Student: The target is immunity protein 27 of a bacterial polymorphic toxin system, or possibly one domain of it: MKLKSEETKLIGNWIFDNEKIITDPVSERINYLIKNYLIKIKTDESGWDILYQDIEDKRYWELIFSQSNLQGGGPPSLLSIDETIAKKKYNILNK

The starting design is an antibody Fv, numbered sequentially along each chain: VH: EVQLVQSGAEVKKPGESLRISCKGSGYTFTRHEISWVRQMPGKGLEWMGRIDPSDSETNYSPSFQGHVTLSADKSISTAYLQWSSLKASDTAIYYCARIGQNLGQTLDSWGQGTLVTVSS VL: DIQMTQSPSSLSASVGDRVTITCRASQSVKSAVNWYQQKPGKAPKLLIYAALWLESGVPSRFSGRLSGTDFTLTISSLQPEDFATYYCQQSNYYPHTFGQGTKVEIK

A model of the two together, with the target as the first chain:
Amino acid sequence: MKLKSEETKLIGNWIFDNEKIITDPVSERINYLIKNYLIKIKTDESGWDILYQDIEDKRYWELIFSQSNLQGGGPPSLLSIDETIAKKKYNILNK
Amino acid sequence: EVQLVQSGAEVKKPGESLRISCKGSGYTFTRHEISWVRQMPGKGLEWMGRIDPSDSETNYSPSFQGHVTLSADKSISTAYLQWSSLKASDTAIYYCARIGQNLGQTLDSWGQGTLVTVSS
Amino acid sequence: DIQMTQSPSSLSASVGDRVTITCRASQSVKSAVNWYQQKPGKAPKLLIYAALWLESGVPSRFSGRLSGTDFTLTISSLQPEDFATYYCQQSNYYPHTFGQGTKVEIK
């Protein structure tokens, strides 16, 4: 269940069942990681994008919904970002 | 176990000040934002605003901007909702709620509510 | 501000009925809609988060659905403990507005 050092992105996908959206295994893994493993650091100025940190390797991860062509902005994506980008986007100083 | 315990009921007159409290326990207080929600008698839920206890950053609903102040004392894991001058229309139940660590930015734990009665 | 228009405002139903409550956002809120249950004299309780996920400890008869800006809460077989008021809330943009509520009553 932990993130592997070679993983840099988890991209969820919607599964459609008679026009009903259901979640895929990657979206369920993203939900699990943010609830049980990752440490929430800050939300962005919009209040929707969220910065997390992996406590073991200190990498920053952001939760976004970037597939705007899909219903509900698409499924969740969890993306590793470098520290400089994280500090600027989420307005953190030495967190 | 996550708990939010609010201060007790208040009876006040218009023009008086008031600060009510919300003490969190069972979690790391500074890792979760606190929202305040008003419920007027017989009415629905109204989002008032939120505070990030780690740096005191706030956002207010326009309906409450300038009327209430949110604050937090992270050394005692406590958030506050404050009025400098109460109105009779402030009579309501006020809830604090924690923003959970999940996909929805949800209010996953709620205080028991504080009844504030403002009457002449 | 984003309006969350909930319908119906009240409904009467019997134990065992399938109940559907709809919430419409005035603009896109992605999937950032949460559902709460409130019983008289009690604080609200989270049921569904991010439109689709069931909160831990919530019975599987509760489910959520989204289609564009329309969101639904469904109770597949109503139980005596489900008679309550239900609220949707969007959390994509500040302020995190609630719907006006739907009171579910015994028929």
């Amino acid at each position: 269940m932990k993130l592997k050092s070679e993983e840099t992105k988890l991209i969820g996908n919607w599964i459609f069942d008679n026009e009903k959206i259901i979640t895929d295994p990657v979206s369920e893994r993203i939900n699990y990681l943010i609830k049980n493993y990752l440490i929430k650091i800050k939300t962005d100025e919009s209040g929707w994008d969220i910065l997390y940190q992996d406590i073991e390797d200190k990498r920053y991860w952001e939760l976004i919904f970037s597939q705007s062509n899909l219903q509900g902005g698409g499924p969740p994506s969890l993306l590793s970002i470098d520290e400089t980008i994280a500090k600027k986007k989420y307005n953190i100083l030495n967190k | 176990e996550v708990q939010l315990v609010q201060s007790g009921a208040e009876v006040k007159k218009p023009g008086e000040s008031l600060r009510i409290s919300c003490k969190g326990s069972g979690y790391t207080f500074t890792r979760h934002e606190i929202s305040w929600v008003r419920q007027m008698p017989g009415k629905g839920l109204e989002w008032m605003g939120r505070i990030d206890p780690s740096d005191s950053e706030t956002n207010y609903s326009p309906s409450f901007q300038g009327h209430v102040t949110l604050s937090a004392d992270k050394s005692i894991s406590t958030a506050y909702l404050q009025w400098s001058s109460l109105k009779a229309s402030d009579t309501a139940i006020y809830y604090c709620a924690r923003i959970g660590q999940n996909l929805g930015q949800t209010l996953d734990s709620w205080g028991q509510g504080t009844l504030v009665t403002v009457s002449s | 501000d984003i309006q969350m228009t909930q319908s119906p405002s009240s409904l009467s139903a019997s134990v065992g009925d399938r109940v559907t409550i709809t919430c419409r956002a005035s603009q896109s809120v992605k999937s950032a809609v949460n559902w709460y249950q409130q019983k008289p004299g009690k604080a609200p309780k989270l049921l569904i988060y991010a439109a689709l996920w069931l909160e831990s400890g919530v019975p599987s008869r509760f489910s959520g659905r989204l289609s564009g800006t329309d969101f639904t809460l469904t109770i597949s077989s109503l139980q005596p403990e489900d008679f309550a008021t239900y609220y949707c809330q969007q959390s994509n943009y500040y302020p995190h507005t609630f719907g006006q509520g739907t009171k579910v009553e015994i028929k």

How does it sit?

Tutor: All structures and binding changes here are a model's predictions, not observations. Residues without a chain label belong to the target. Heavy-chain D52, D55 and E57 form salt bridges with K42, while heavy-chain CDR-H3 lies against the helix bearing N31, I34 and K35. The light-chain loops cover W14, T23 and W48. Each step is compared with the reference, the best design so far.

Student: Will heavy-chain E33D with light-chain K30A and Y93S engage the target more strongly?

Tutor: Yes, more strongly, the model predicts, so this becomes the reference. In CDR-L1, light-chain A30 gives up the lysine's hydrogen bond to the F65 backbone but rests against W48 and F65, which may suit a small nonpolar group. The other positions only graze the target, and no single mutation can take the credit.

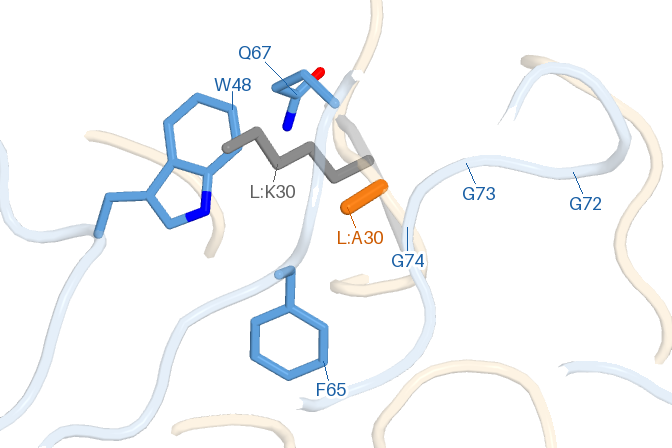
Light-chain K30A near W48 and F65, with the old side chain gray, the new one orange and target residues blue. Each close-up shows one of several predicted models, with close polar atoms joined by dashes; the text goes by what most predictions agree on, which may be fewer bonds.

Student: Is light-chain Y49F with L52F an improvement?

Tutor: No, it's a predicted step backward. Light-chain framework position 49 loses its hydroxyl and its hydrogen bonds to N31 and K35. In CDR-L2, light-chain F52 adds contact with I21, apparently without compensating, though either mutation could be responsible.

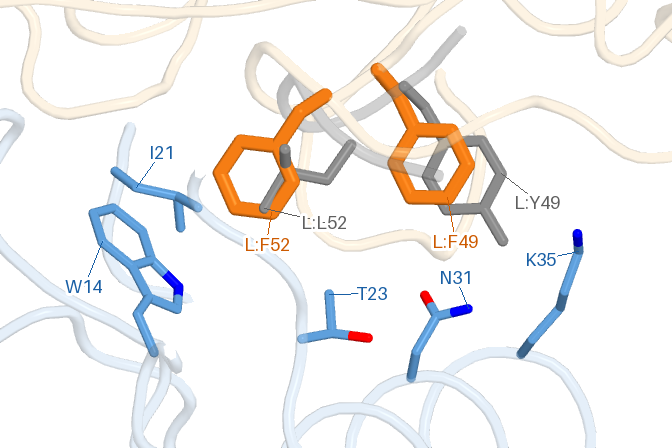
Light-chain Y49F and L52F with W14, I21, T23, N31 and K35.

Student: How does heavy-chain L103R alter recognition?

Tutor: Predicted recognition worsens sharply. This CDR-H3 leucine nestles among N31, I34, L63 and P76, whereas the arginine variant cannot be placed reliably. That mostly hydrophobic pocket probably rejects a long, charged side chain.

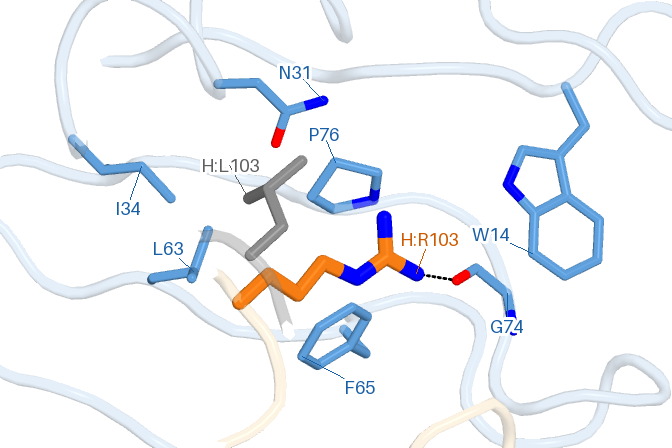
Heavy-chain L103R near N31, I34, L63 and P76.

Student: Will heavy-chain R31I, in CDR-H1, strengthen engagement?

Tutor: No, predicted binding stays about as strong. Arginine leans on I39 and isoleucine just brushes K40, so the original contact seems dispensable.

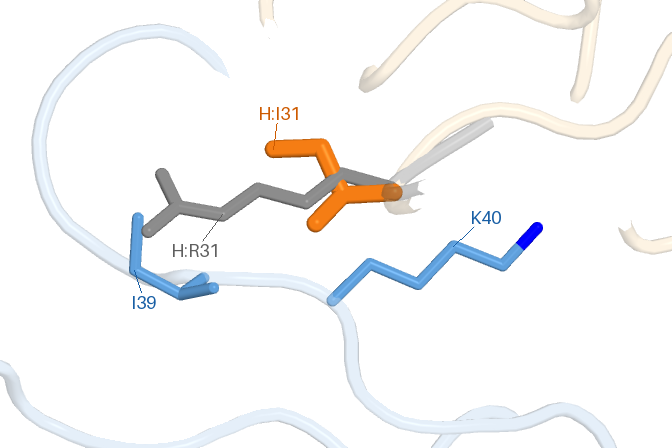
Heavy-chain R31I beside I39 and K40.

Student: Does light-chain N92G improve on the reference?

Tutor: Yes, it's a predicted improvement, and it is carried forward. The asparagine's contact with W48 mostly disappears, but light-chain S93 now meets W48 and light-chain Y94 hydrogen-bonds to T43. Glycine may give CDR-L3 the room or flexibility to settle against this target loop.

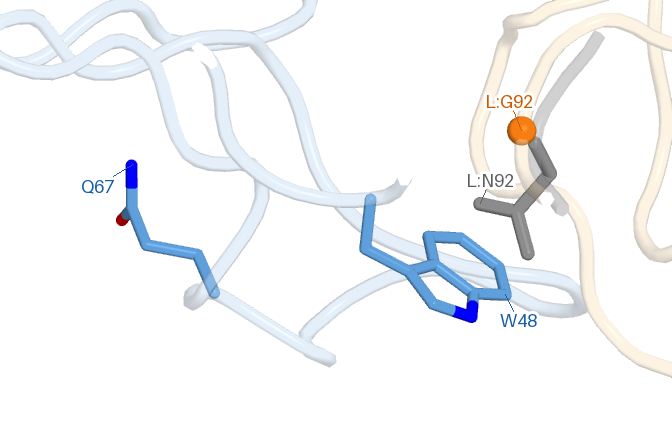
Light-chain N92G near W48 and Q67.

Student: What does light-chain S93N do to recognition?

Tutor: It is unchanged in the prediction, so serine stays. Both small polar residues lie against W48, and the amide adds no evident interaction.

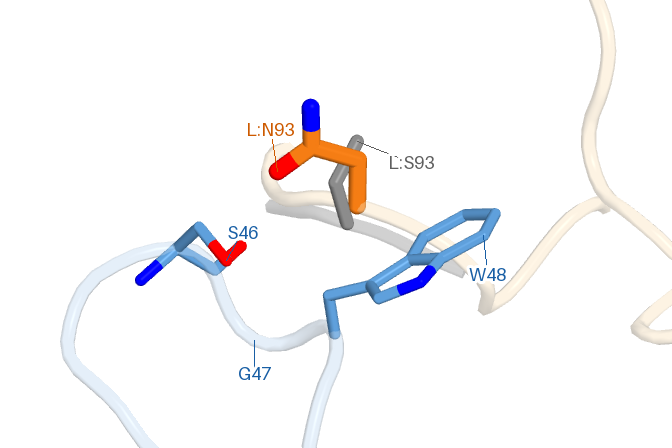
Light-chain S93N beside S46, G47 and W48.

Student: Will heavy-chain Q101N make the binder hold more strongly?

Tutor: No, about as strongly, by the model. Glutamine hydrogen-bonds to the backbone of I34, L38 and K40, while the shorter asparagine hardly reaches the target. The contacts don't explain why that costs so little.

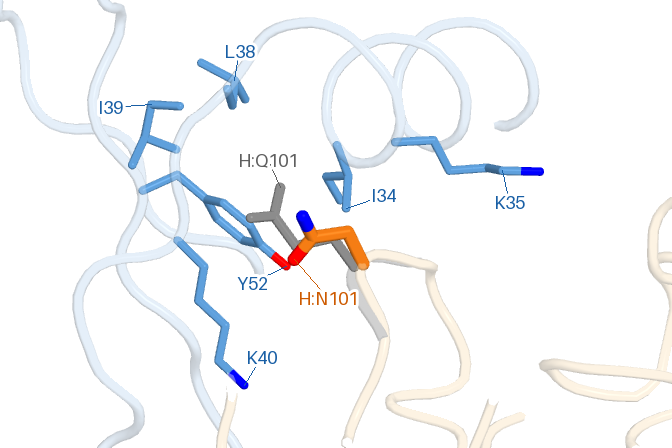
Heavy-chain Q101N near I34, L38 and K40.

Student: Is the light-chain Y49E, L52P and Y94D variant an improvement?

Tutor: No, it's predicted to be a large step backward. Light-chain E49 gains a salt bridge with K35 but loses N31, and light-chain P52 leaves W14. Light-chain D94 gives up T43, S46 and G47, perhaps repelled by the acidic D44 and E45. These losses together seem to outweigh the charge pairing.

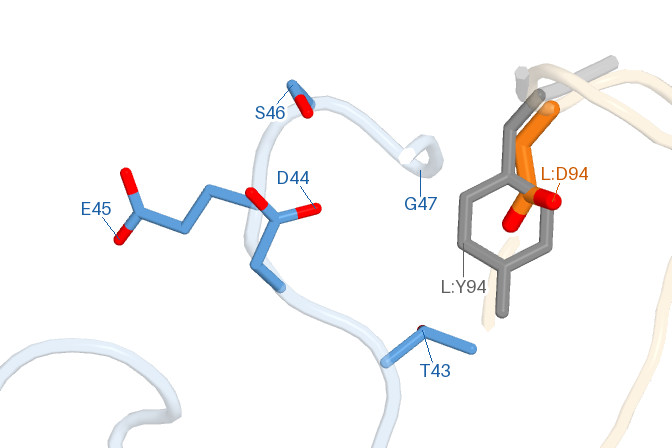
Light-chain Y94D by the loop from T43 to G47.

Student: How does heavy-chain D52Y, in CDR-H2, affect recognition?

Tutor: Predicted recognition is much the same. Tyrosine trades the K42 salt bridge for contact with I41 and K42 and a hydrogen bond to the I41 backbone, apparently an even exchange.

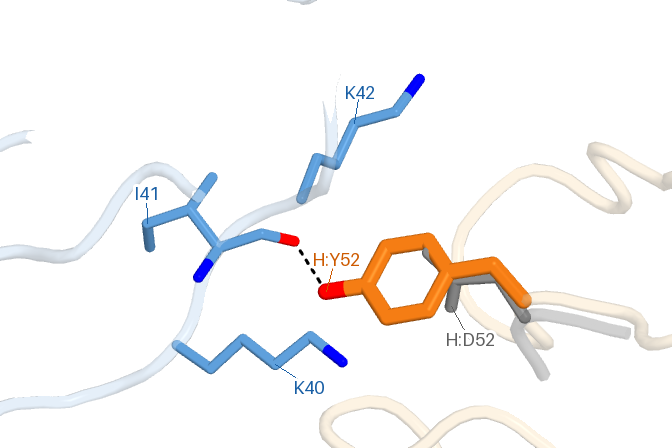
Heavy-chain D52Y with K40, I41 and K42.

Student: Will heavy-chain Q105R with light-chain G92F engage more strongly?

Tutor: No, far less strongly in the prediction. The CDR-H3 arginine swaps a hydrogen bond to K40 for one to the W48 backbone, and the phenylalanine also presses on W48. Light-chain S93 loses W48 and light-chain Y94 loses its T43 bond, undoing the gains that came with glycine. Crowding is plausible, from either mutation.

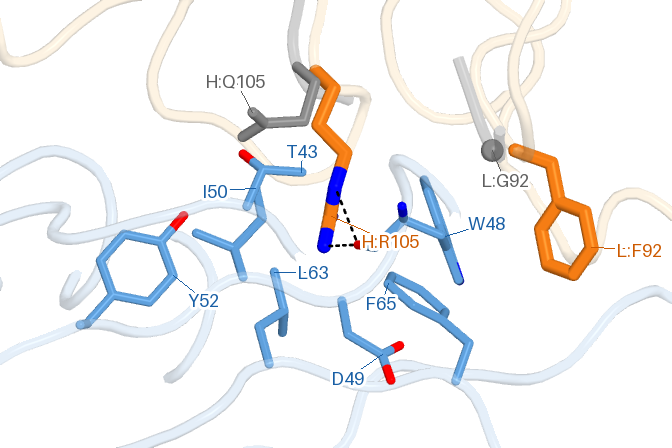
Heavy-chain Q105R and light-chain G92F around T43, W48 and I50.

Student: Is light-chain Y94L better than the reference?

Tutor: No, the model puts it a step back. Leucine still covers S46 and G47, but the hydrogen bonds to T43 and the S46 backbone vanish. Covering this loop seems insufficient without those polar links.

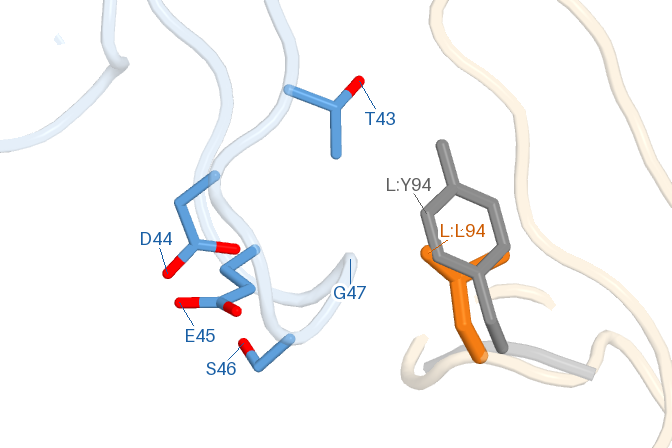
Light-chain Y94L beside T43, S46 and G47.

Student: How do light-chain L52D and S91Y change recognition?

Tutor: It is predicted to worsen greatly, and no dependable binding arrangement emerges. Aspartate puts a charge where leucine meets W14 and T23, and tyrosine adds bulk where serine skims G47. Either could disrupt the fit.

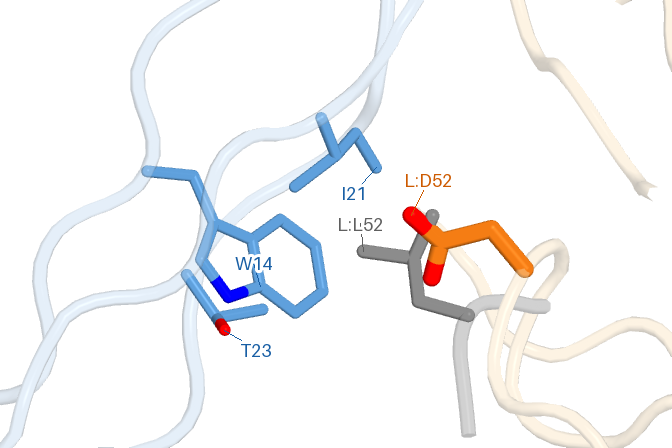
Light-chain L52D near W14, I21 and T23.

Student: Will heavy-chain L103F give a stronger hold?

Tutor: No, a much weaker one is predicted. Phenylalanine keeps leucine's partners and adds I30, but light-chain contacts with F65, E28 and W48 are lost or rearranged. The ring may be too large, shifting the rest of the antibody. With the arginine result, this suggests that size matters alongside hydrophobicity.

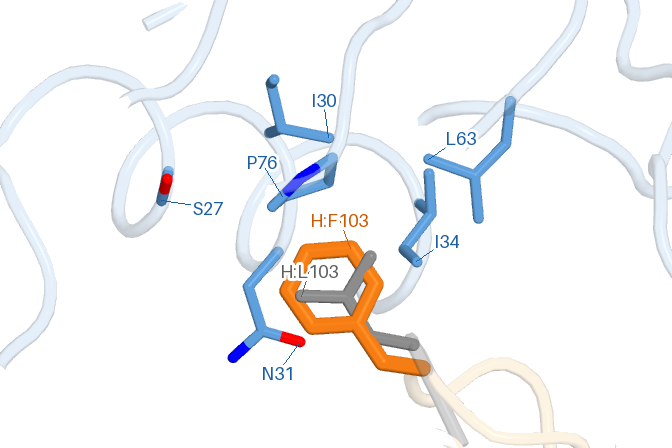
Heavy-chain L103F among I30, N31, I34, L63 and P76.

Student: Is light-chain A30E with L52D an improvement?

Tutor: No, it's a large predicted setback. Glutamate gains hydrogen bonds to S68 and the G74 backbone, but aspartate loses W14, and light-chain bonds to K35 and E28 disappear. Both variants carrying light-chain L52D fare badly, which casts suspicion on it without isolating it.

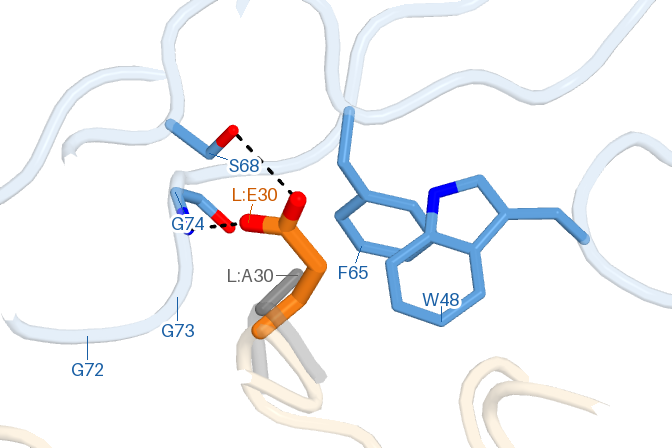
Light-chain A30E near W48, F65, S68 and G74.

Student: How do heavy-chain G100A and light-chain A32V alter recognition?

Tutor: Predicted recognition improves, and the pair enters the reference. In CDR-L1, valine reaches F65 where alanine has no lasting contact, a sensible hydrophobic match, although heavy-chain L103 loses I34. Heavy-chain position 100 makes no consistent contact either way but might stiffen CDR-H3, so the credit remains open.

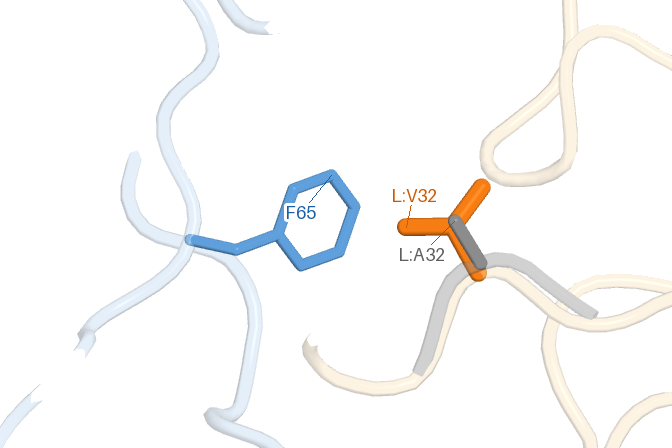
Light-chain A32V beside F65.

Student: Will heavy-chain D33R with light-chain V29P and Y49F engage more strongly?

Tutor: No, much less strongly, the model predicts, and the complex has no trustworthy placement. Arginine brings positive charge near K40, proline may distort CDR-L1, and phenylalanine cannot hydrogen-bond to N31 or K35. Their effects can't be separated.

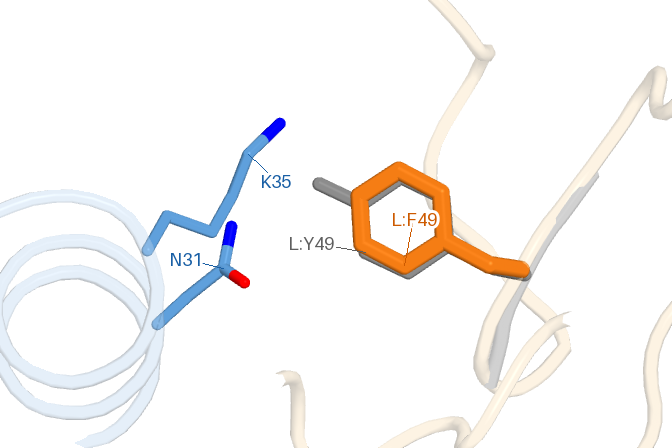
Light-chain Y49F near N31 and K35, with the variant laid onto the earlier design's pose.

Student: Does light-chain S31N with L52F beat the reference?

Tutor: No, it's a step backward in the prediction. Asparagine keeps W14 but loses serine's hydrogen bond to the G74 backbone, while phenylalanine trades W14 for I21. Both positions may prefer their smaller original residues.

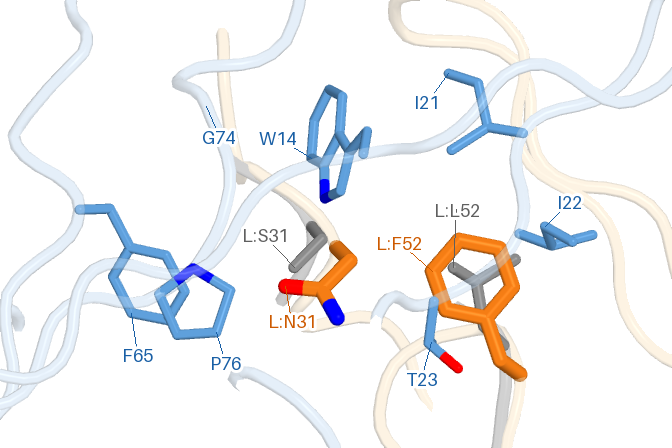
Light-chain S31N and L52F with W14, I21, T23 and G74.

Student: How does light-chain A30V affect recognition?

Tutor: Predicted recognition is unchanged, so alanine stays. Valine leaves F65 and only grazes G73, while heavy-chain L103 picks up F65 and heavy-chain N59 bonds to the E45 backbone, perhaps balancing the loss.

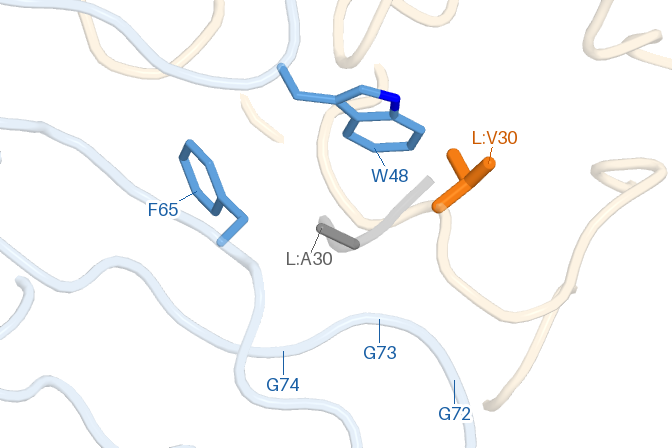
Light-chain A30V near F65 and G73.

Student: Which design comes out best overall?

Tutor: The one carrying heavy-chain E33D and G100A with light-chain K30A, A32V, N92G and Y93S. It is predicted to bind far better than the start, with a confidently modelled interface: VH: EVQLVQSGAEVKKPGESLRISCKGSGYTFTRHDISWVRQMPGKGLEWMGRIDPSDSETNYSPSFQGHVTLSADKSISTAYLQWSSLKASDTAIYYCARIAQNLGQTLDSWGQGTLVTVSS VL: DIQMTQSPSSLSASVGDRVTITCRASQSVASVVNWYQQKPGKAPKLLIYAALWLESGVPSRFSGRLSGTDFTLTISSLQPEDFATYYCQQSGSYPHTFGQGTKVEIK

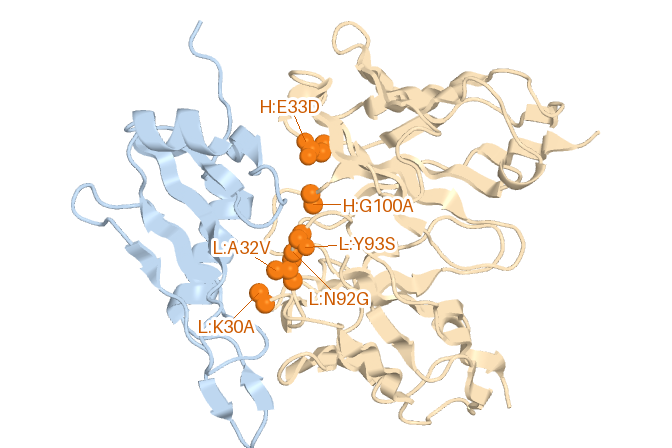
The final complex, with the target pale blue, the binder pale orange and side chains that differ from the start as orange spheres.

Student: What does this target want from a binder?

Tutor: The clearest preferences in the predictions come from single mutations: leucine at heavy-chain 103 for the L63 and P76 pocket, glycine at light-chain 92, and tyrosine at light-chain 94 to bond with T43. Combined mutations point less firmly to small hydrophobic residues at light-chain 30 and 32 against F65, serine at light-chain 31, tyrosine at light-chain 49 for N31 and K35, and leucine at light-chain 52 for W14 and T23.

Light-chain W53 and the heavy-chain acids facing K42 also line the modelled interface, though heavy-chain 52 accepts tyrosine. Heavy-chain 31 and 101 and light-chain 93 tolerate the replacements tried. The predictions disfavor charge or an aromatic ring at heavy-chain 103 and, more tentatively, at light-chain 52, as well as added bulk around W48. Extra contacts at one position often fail to pay when contacts elsewhere are lost.